# Designing a minibinder against a bacterial DinB-like protein

The target is a bacterial DinB-like domain-containing protein: MSAAEGYKKELEMTLKFFQTTISVFEEADSGYTPQPELYTVASHVAHTGDTVSWFIEGAFGAGWNMDFEAEVAKAKAVTSLAEAKKQLEQAFANAAGVIGAASDQELFEPIPDKRIMEGAPRCSIVSGITDHTAHHRGALAVYARLKGKEPPMPYA

Starting binder: MSEEKREQVEEDLRDLYELNSGPEIRKMIRMGMRVYGLDDGDPSDPKDAKEALEELEPRLERLLKELVRQGSAYSPVVGQNLKAARRVLAAM

Here is the predicted structure of the unmutated complex.
């Protein structure tokens, strides 16, 4: 298995685990949040996808997007869980495509945009994506339990 | 101001500019940069530049609190920005 194939498989597994946890939510849950200042279910899912795209653009694309107020507003503007799920799937599909097509040289050379993760190889974003996605998966599992829904075991 | 302190302020202003791409935030940062000749625009009145950075600081603080609350991967960069903005203001 090539490094690119291994990282692509890790991203696919990360998405599968996240989707398993959020599968208990219905469209009617889109606007749910336990506190007014926290993301809703839909915004949480959208933010997770947006961050995948942010890592890919930072390491393999035009560089790190530093308009963080706009990124927060973008996630908050997503009010439909169905739309958020579509965006998440598209972000992971793009990430898997970019990573899966990368050569060893592209994967292991330093990220050109030194502003974030200076000195780290491009492939280091995969651990960032998996960790961040798992973080939000854990938060959404708690959201689900607060609504009386028990998420399925993701690692099955 | 000492040369060491001026060099730190200039470095912080450059970092702020590089680590923020939002047009409104960059406009505030450029006003500070124009006091120190770090931007191509006309020099800023130091009082006006200070007022712009005094608007920026609480804006970055609110953004950081939001990002931390949400578990966002963006929060360390914004935390760095807030510290830089505070250092620049303290020197002005």
């Amino acid at each position: 298995m090539s490094a690119a194939e291994g990282y692509k498989k890790e991203l696919e597994m990360t998405l599968k685990f996240f989707q398993t946890t959020i599968s208990v939510f219905e469209e009617a849950d889109s606007g749910y949040t336990p506190q007014p200042e926290l993301y809703t279910v839909a915004s949480h899912v959208a933010h997770t996808g947006d961050t995948v795209s942010w890592f890919i653009e930072g390491a393999f694309g035009a560089g790190w997007n530093m308009d963080f107020e706009a990124e927060v507003a973008k996630a908050k503007a997503v009010t439909s869980l169905a739309e958020a799920k579509k965006q998440l799937e598209q972000a992971f599909a793009n990430a898997a495509g970019v990573i899966g097509a990368a050569s060893d040289q592209e994967l292991f050379e330093p990220i050109p945009d030194k502003r974030i993760m200076e000195g780290a190889p491009r492939c280091s974003i995969v651990s960032g994506i998996t960790d961040h996605t798992a973080h939000h998966r854990g938060a959404l599992a708690v959201y689900a339990r607060l609504k009386g829904k028990e998420p399925p075991m993701p690692y099955a | 101001m000492s040369e060491e302190k001026r060099e730190q302020v200039e470095e912080d202003l450059r970092d702020l500019y590089e680590l923020n791409s939002g047009p409104e935030i960059r406009k505030m940062i450029r006003m500070g940069m124009r006091v120190y000749g770090l931007d191509d625009g006309d020099p800023s009145d130091p009082k006006d530049a200070k007022e712009a950075l005094e608007e920026l600081e609480p804006r970055l603080e609110r953004l950081l609190k939001e990002l931390v609350r949400q578990g966002s991967a963006y929060s360390p960069v914004v935390g760095q920005n807030l510290k830089a903005a505070r250092r620049v203001l303290a020197a002005m």

All structures and binding effects here are model predictions, so experiments might show something different.

## 1. Asparagine 20 to tyrosine, glutamine 70 to valine

The binder's Asn20 grazes target Met66, while Gln70 lies against target Leu38 and Tyr39 and hydrogen-bonds to the backbone of Glu37 and Tyr39. With both swaps, predicted affinity falls sharply.

Tyr20 reaches target Phe68 and hydrogen-bonds to Glu69. Val70 keeps Tyr39 and makes a backbone hydrogen bond to His136, but its side chain cannot replace glutamine's bonds. That may be the cost, though either swap could be responsible.

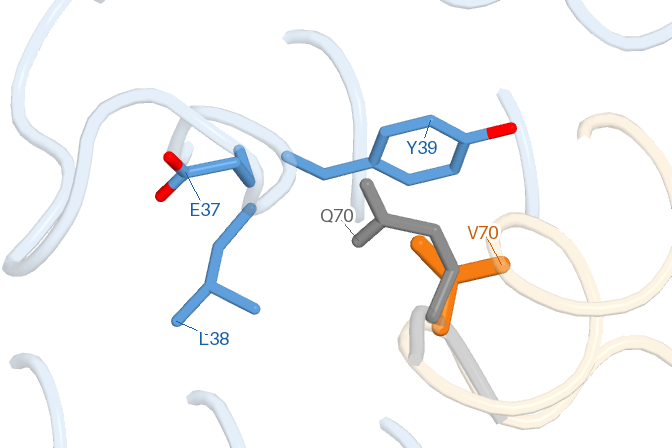
Glutamine 70 to valine beside target Glu37, Leu38 and Tyr39, with the old side chain gray, the new one orange and the target blue. Throughout, dashed lines are the polar contacts of just the one model drawn; the text counts only contacts that most of the models share.

## 2. Leucine 63 to valine, valine 77 to isoleucine

Binder Leu63 rests on target Phe68 and Glu69, and Val77 on Phe68 and Ile116. This mutant is predicted to be a much poorer binder than the incumbent, the best design so far.

Both positions keep their partners and Ile77 adds target Trp54, so the contacts don't explain the drop. Packing around Phe68 may be sensitive to shape.

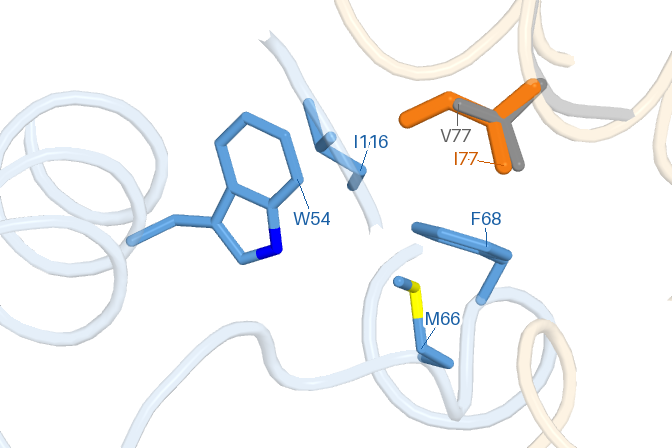
Valine 77 to isoleucine near target Trp54, Phe68 and Ile116.

## 3. Alanine 73 to serine

Ala73, in a binder loop, sits against target His132. The swap is predicted to be detrimental to binding.

Ser73 touches target Phe55 instead. Losing His132 and placing a small polar group among aromatic rings could both hurt.

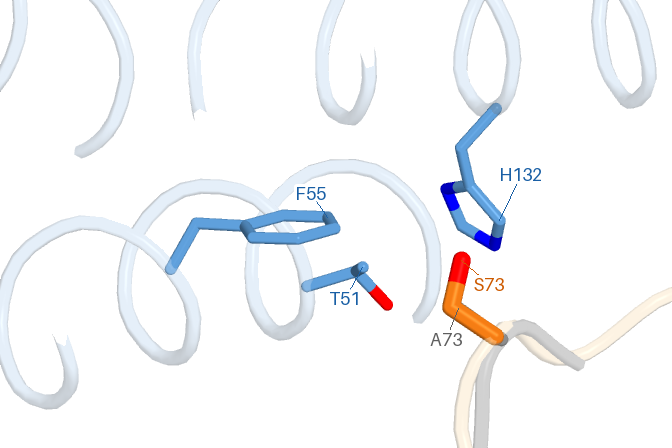
Alanine 73 to serine near target Phe55 and His132.

## 4. Asparagine 20 to glutamine

Binder loop residue Asn20 only brushes target Met66. With glutamine there, predicted affinity stays about where it was.

Gln20 skims Met66 and Phe68, apparently too lightly to matter.

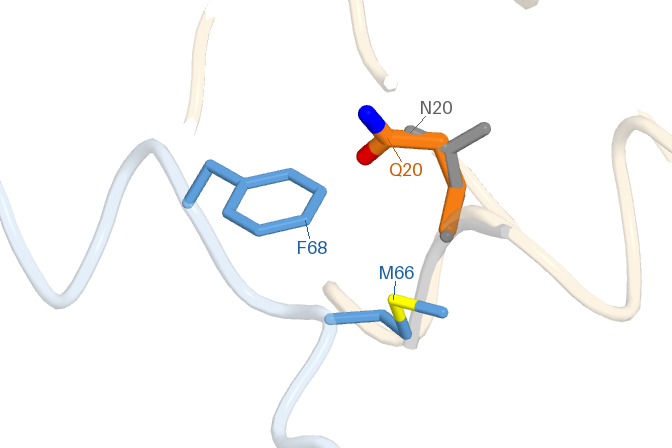
Asparagine 20 to glutamine near target Met66 and Phe68.

## 5. Leucine 19 to isoleucine, leucine 63 to phenylalanine

Leu19, in the binder's first helix, contacts target Met66 and Arg115, while Leu63 meets Phe68 and Glu69. The pair is expected to make a far weaker binder.

The model finds no reliable binding arrangement. A ring at 63 might crowd target Phe68, but the isoleucine could also contribute.

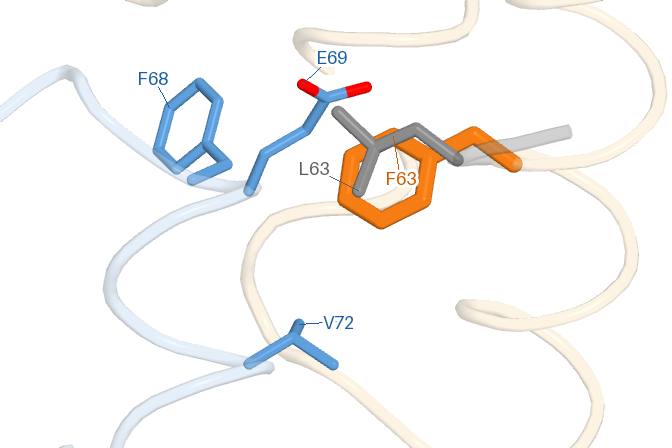
Leucine 63 to phenylalanine near target Phe68, Glu69 and Val72.

## 6. Glutamate 18 to arginine

The binder's Glu18 hydrogen-bonds through its backbone to target Arg115. Reversing its charge is predicted to be neutral for binding.

Arg18 keeps the bond, which probably explains why the side chain matters so little.

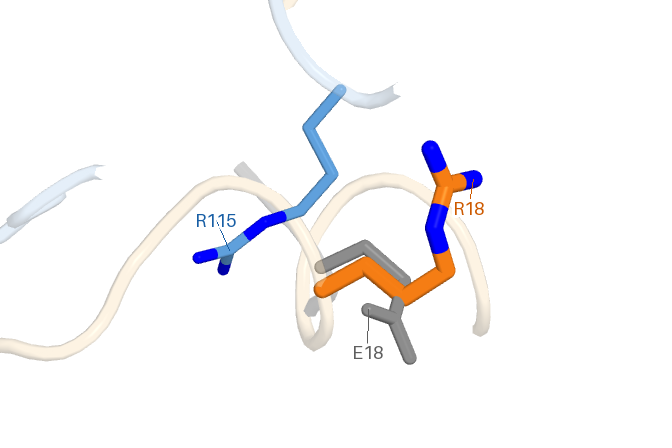
Glutamate 18 to arginine beside target Arg115.

## 7. Arginine 59 to lysine

Arg59, in the binder's third helix, lies against target Glu69 and forms a salt bridge with it. With lysine, predicted affinity falls.

The salt bridge survives, but the packing goes, and binder Ile25 also loses touch with Glu69. Charge alone seems insufficient: arginine's broad, flat tip may help seat the glutamate.

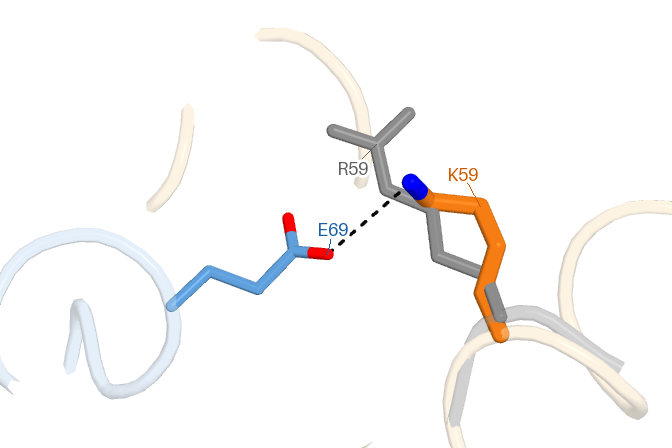
Arginine 59 to lysine beside target Glu69.

## 8. Arginine 59 to alanine, arginine 69 to methionine

Binder Arg59 pairs with target Glu69, and binder Arg69 leans on target Glu37 and Leu38. This mutant is predicted to be a poorer binder than the incumbent.

Met69 keeps both partners, whereas Ala59 makes no lasting contact and Ile25 again leaves Glu69. The lysine mutant makes position 59 the natural suspect, although these two swaps aren't separated.

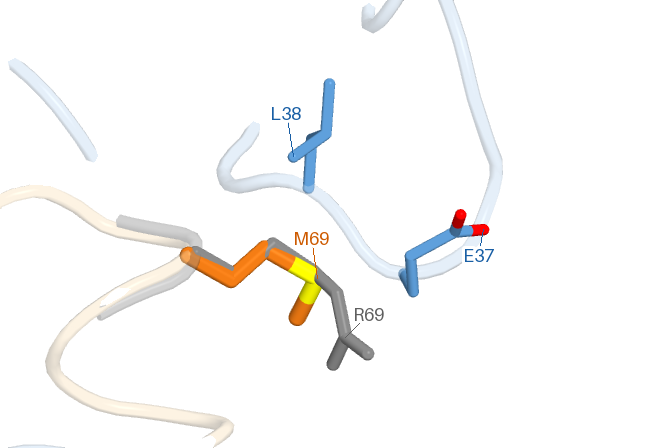
Arginine 69 to methionine beside target Glu37 and Leu38.

## 9. Glycine 71 to histidine, tyrosine 74 to histidine

Binder Gly71 lightly touches target His132, His135 and His136, while Tyr74 nestles against Trp54, Phe68 and Glu71. Together, the swaps are expected to be very detrimental to binding.

No dependable complex emerges. His71 may not fit where glycine did, and His74 offers the target's aromatics a smaller, more polar ring. Either could be to blame.

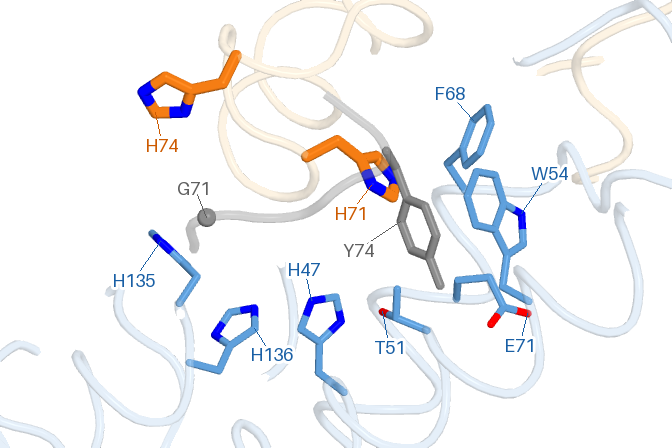
Glycine 71 and tyrosine 74 to histidine, overlaid on the incumbent's pose near target Trp54, Phe68, His135 and His136.

## 10. Glutamine 70 to asparagine

Binder Gln70 contacts target Leu38 and Tyr39 and bonds to the backbone of Glu37 and Tyr39. With the shorter amide, predicted affinity rises, and this mutant becomes the incumbent.

Asn70 gives up the Glu37 bond but keeps the rest. In this design, neighboring Gly71 makes backbone hydrogen bonds to target His132 and His136, so the shorter side chain may let the loop settle closer.

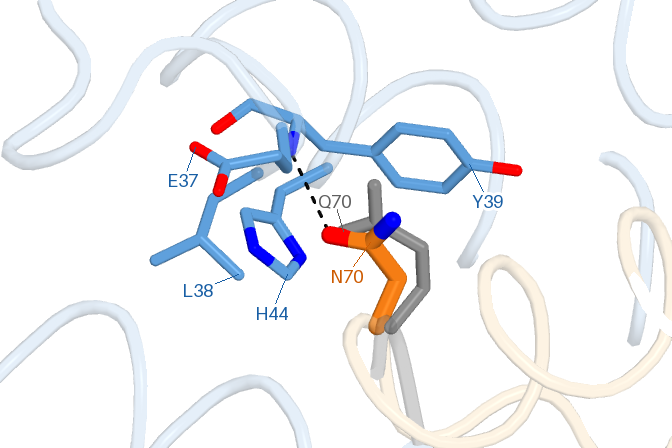
Glutamine 70 to asparagine near target Glu37, Leu38 and Tyr39.

## 11. Alanine 73 to tyrosine

Binder Ala73 touches target His132. Tyrosine there is predicted to be on par with the incumbent, which now carries Asn70.

Tyr73 keeps His132, unlike serine, and adds target Trp54 and Phe55. The ring evidently fits, but the extra contact brings no clear predicted gain.

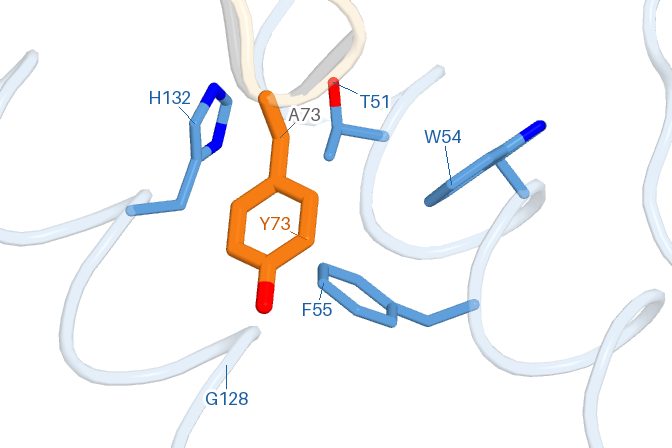
Alanine 73 to tyrosine near target Trp54, Phe55 and His132.

## 12. Arginine 62 to lysine

Arg62, in the binder's third helix, has no persistent contact with the target. The swap is expected to be neutral for binding.

Lys62 also stays clear and keeps the charge, so the interface presumably sees little difference.

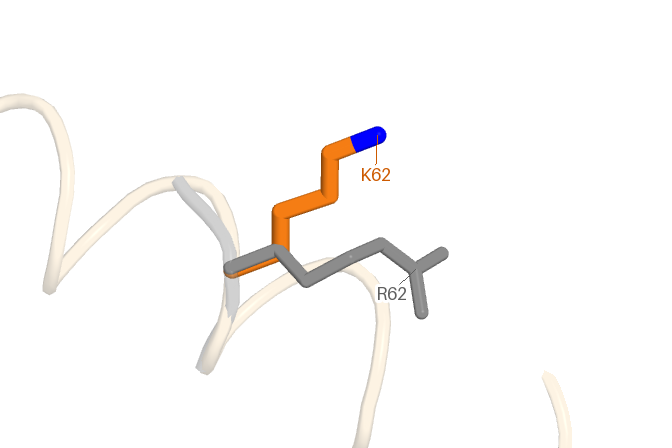
Arginine 62 to lysine, with no target residue close enough to draw.

## 13. Alanine 73 to tyrosine, glutamine 80 to lysine

Binder Ala73 meets target His132, while Gln80, in the fourth helix, has no regular target partner. With both swaps, predicted affinity is about unchanged.

Tyr73 again spans Trp54, Phe55 and His132. Lys80 finds no partner and appears to add nothing to tyrosine alone.

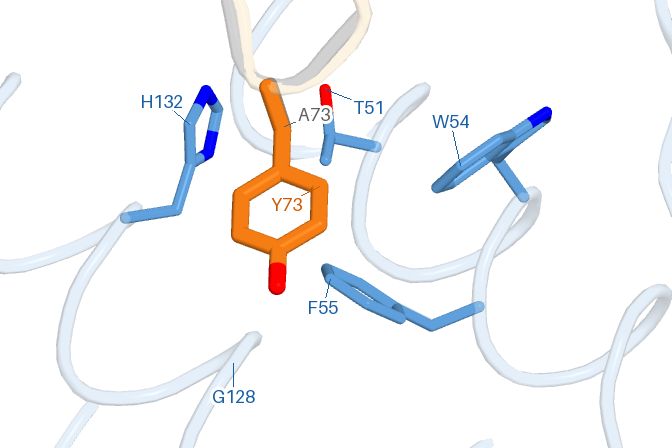
Alanine 73 to tyrosine in this double mutant, near target Trp54, Phe55 and His132.

## 14. Leucine 19 to glutamine

The binder's Leu19 rests against target Met66 and Arg115. The glutamine mutant is predicted to bind about as well as the incumbent.

Gln19 keeps Met66 and lets go of Arg115, suggesting that this position needs neither the Arg115 packing nor a strictly hydrophobic side chain.

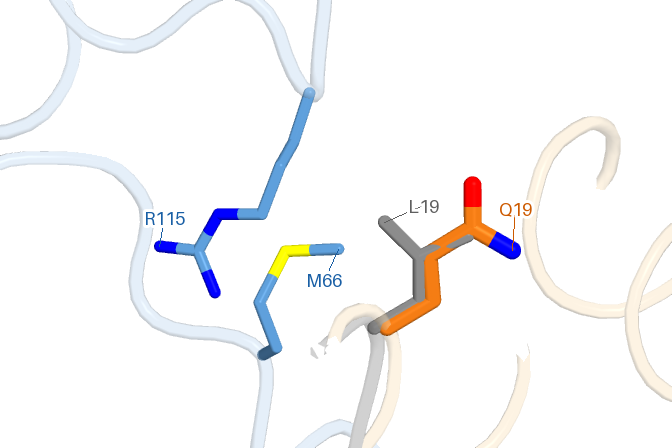
Leucine 19 to glutamine near target Met66 and Arg115.

## 15. Glycine 71 to tyrosine

In the incumbent, Gly71 hydrogen-bonds through its backbone to target His132 and His136. Tyrosine here is predicted to be highly detrimental to binding.

The model can no longer place the binder with confidence. As in the histidine double mutant, a ring may simply lack room, or the loop may need a backbone shape that favors glycine.

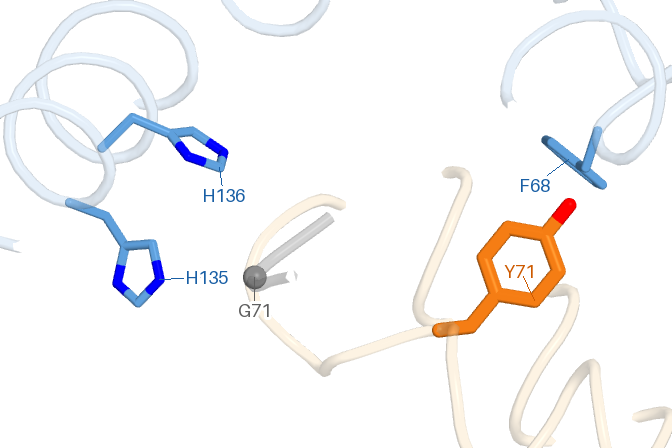
Glycine 71 to tyrosine, overlaid on the incumbent's pose near target Phe68, His135 and His136.

## 16. Leucine 67 to valine, alanine 73 to tyrosine

Binder Leu67 just grazes target Val72, and Ala73 sits on His132. With both swaps, predicted affinity rises, making this the new incumbent.

Val67 still only grazes Val72, Tyr73 covers Trp54, Phe55 and His132, and binder Tyr74 loses target Glu71. Since Tyr73 alone is predicted to be neutral, Val67 seems to matter, either by itself or in partnership with the tyrosine. The contacts don't show how.

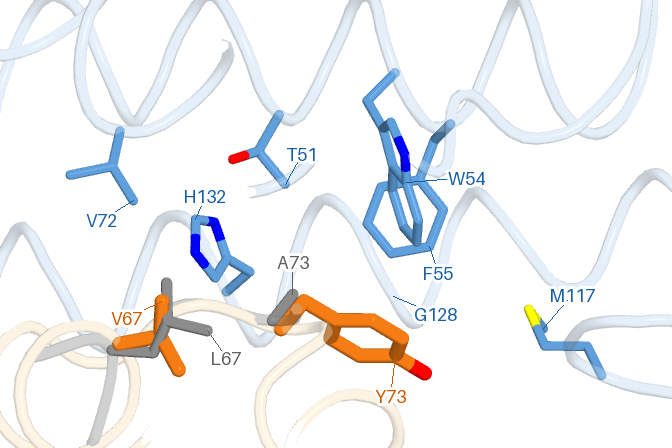
Leucine 67 to valine and alanine 73 to tyrosine, near target Trp54, Phe55, Val72 and His132.

## What this target wants from a binder

The best design carries Val67, Asn70 and Tyr73 and is predicted to bind far better than the starting one.

Final sequence: MSEEKREQVEEDLRDLYELNSGPEIRKMIRMGMRVYGLDDGDPSDPKDAKEALEELEPRLERLLKEVVRNGSYYSPVVGQNLKAARRVLAAM

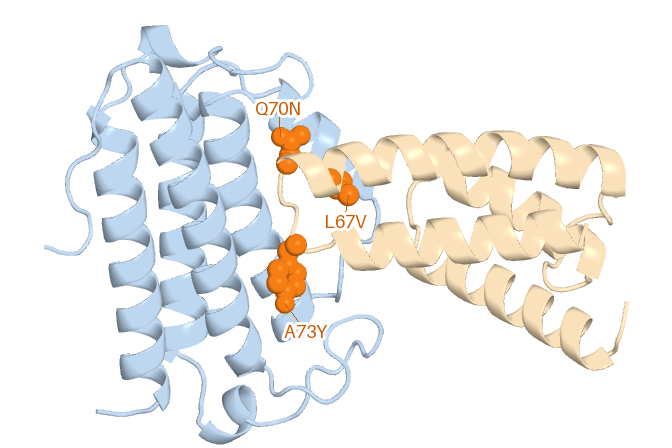
The final complex, with the target pale blue, the binder pale orange and the changed side chains as orange spheres.

The predictions favor hydrophobic cover for target Phe68, supplied by binder Leu63, Tyr74, Val77 and Val78. Paired swaps involving 63, 74 or 77 all fare badly, so the original residues are the safer choice. Beside them, position 73 accepts alanine or tyrosine against target His132, with tyrosine doing best alongside Val67.

Among polar contacts, the predictions favor a short amide at binder 70 for the target's Tyr39 backbone, glycine at 71 against His132 and His136, and arginine at 59 for Glu69. Binder Ser21 bonds to the backbone of target Met66 and Asp67, and binder Glu66 forms a salt bridge with Lys76, though neither is tested here.

Binder positions 18, 19, 20, 62 and 80 each tolerate at least one swap. The predictions argue against bulk at 71, serine at 73 and replacing Arg59, and they show that more contact need not mean a better binder.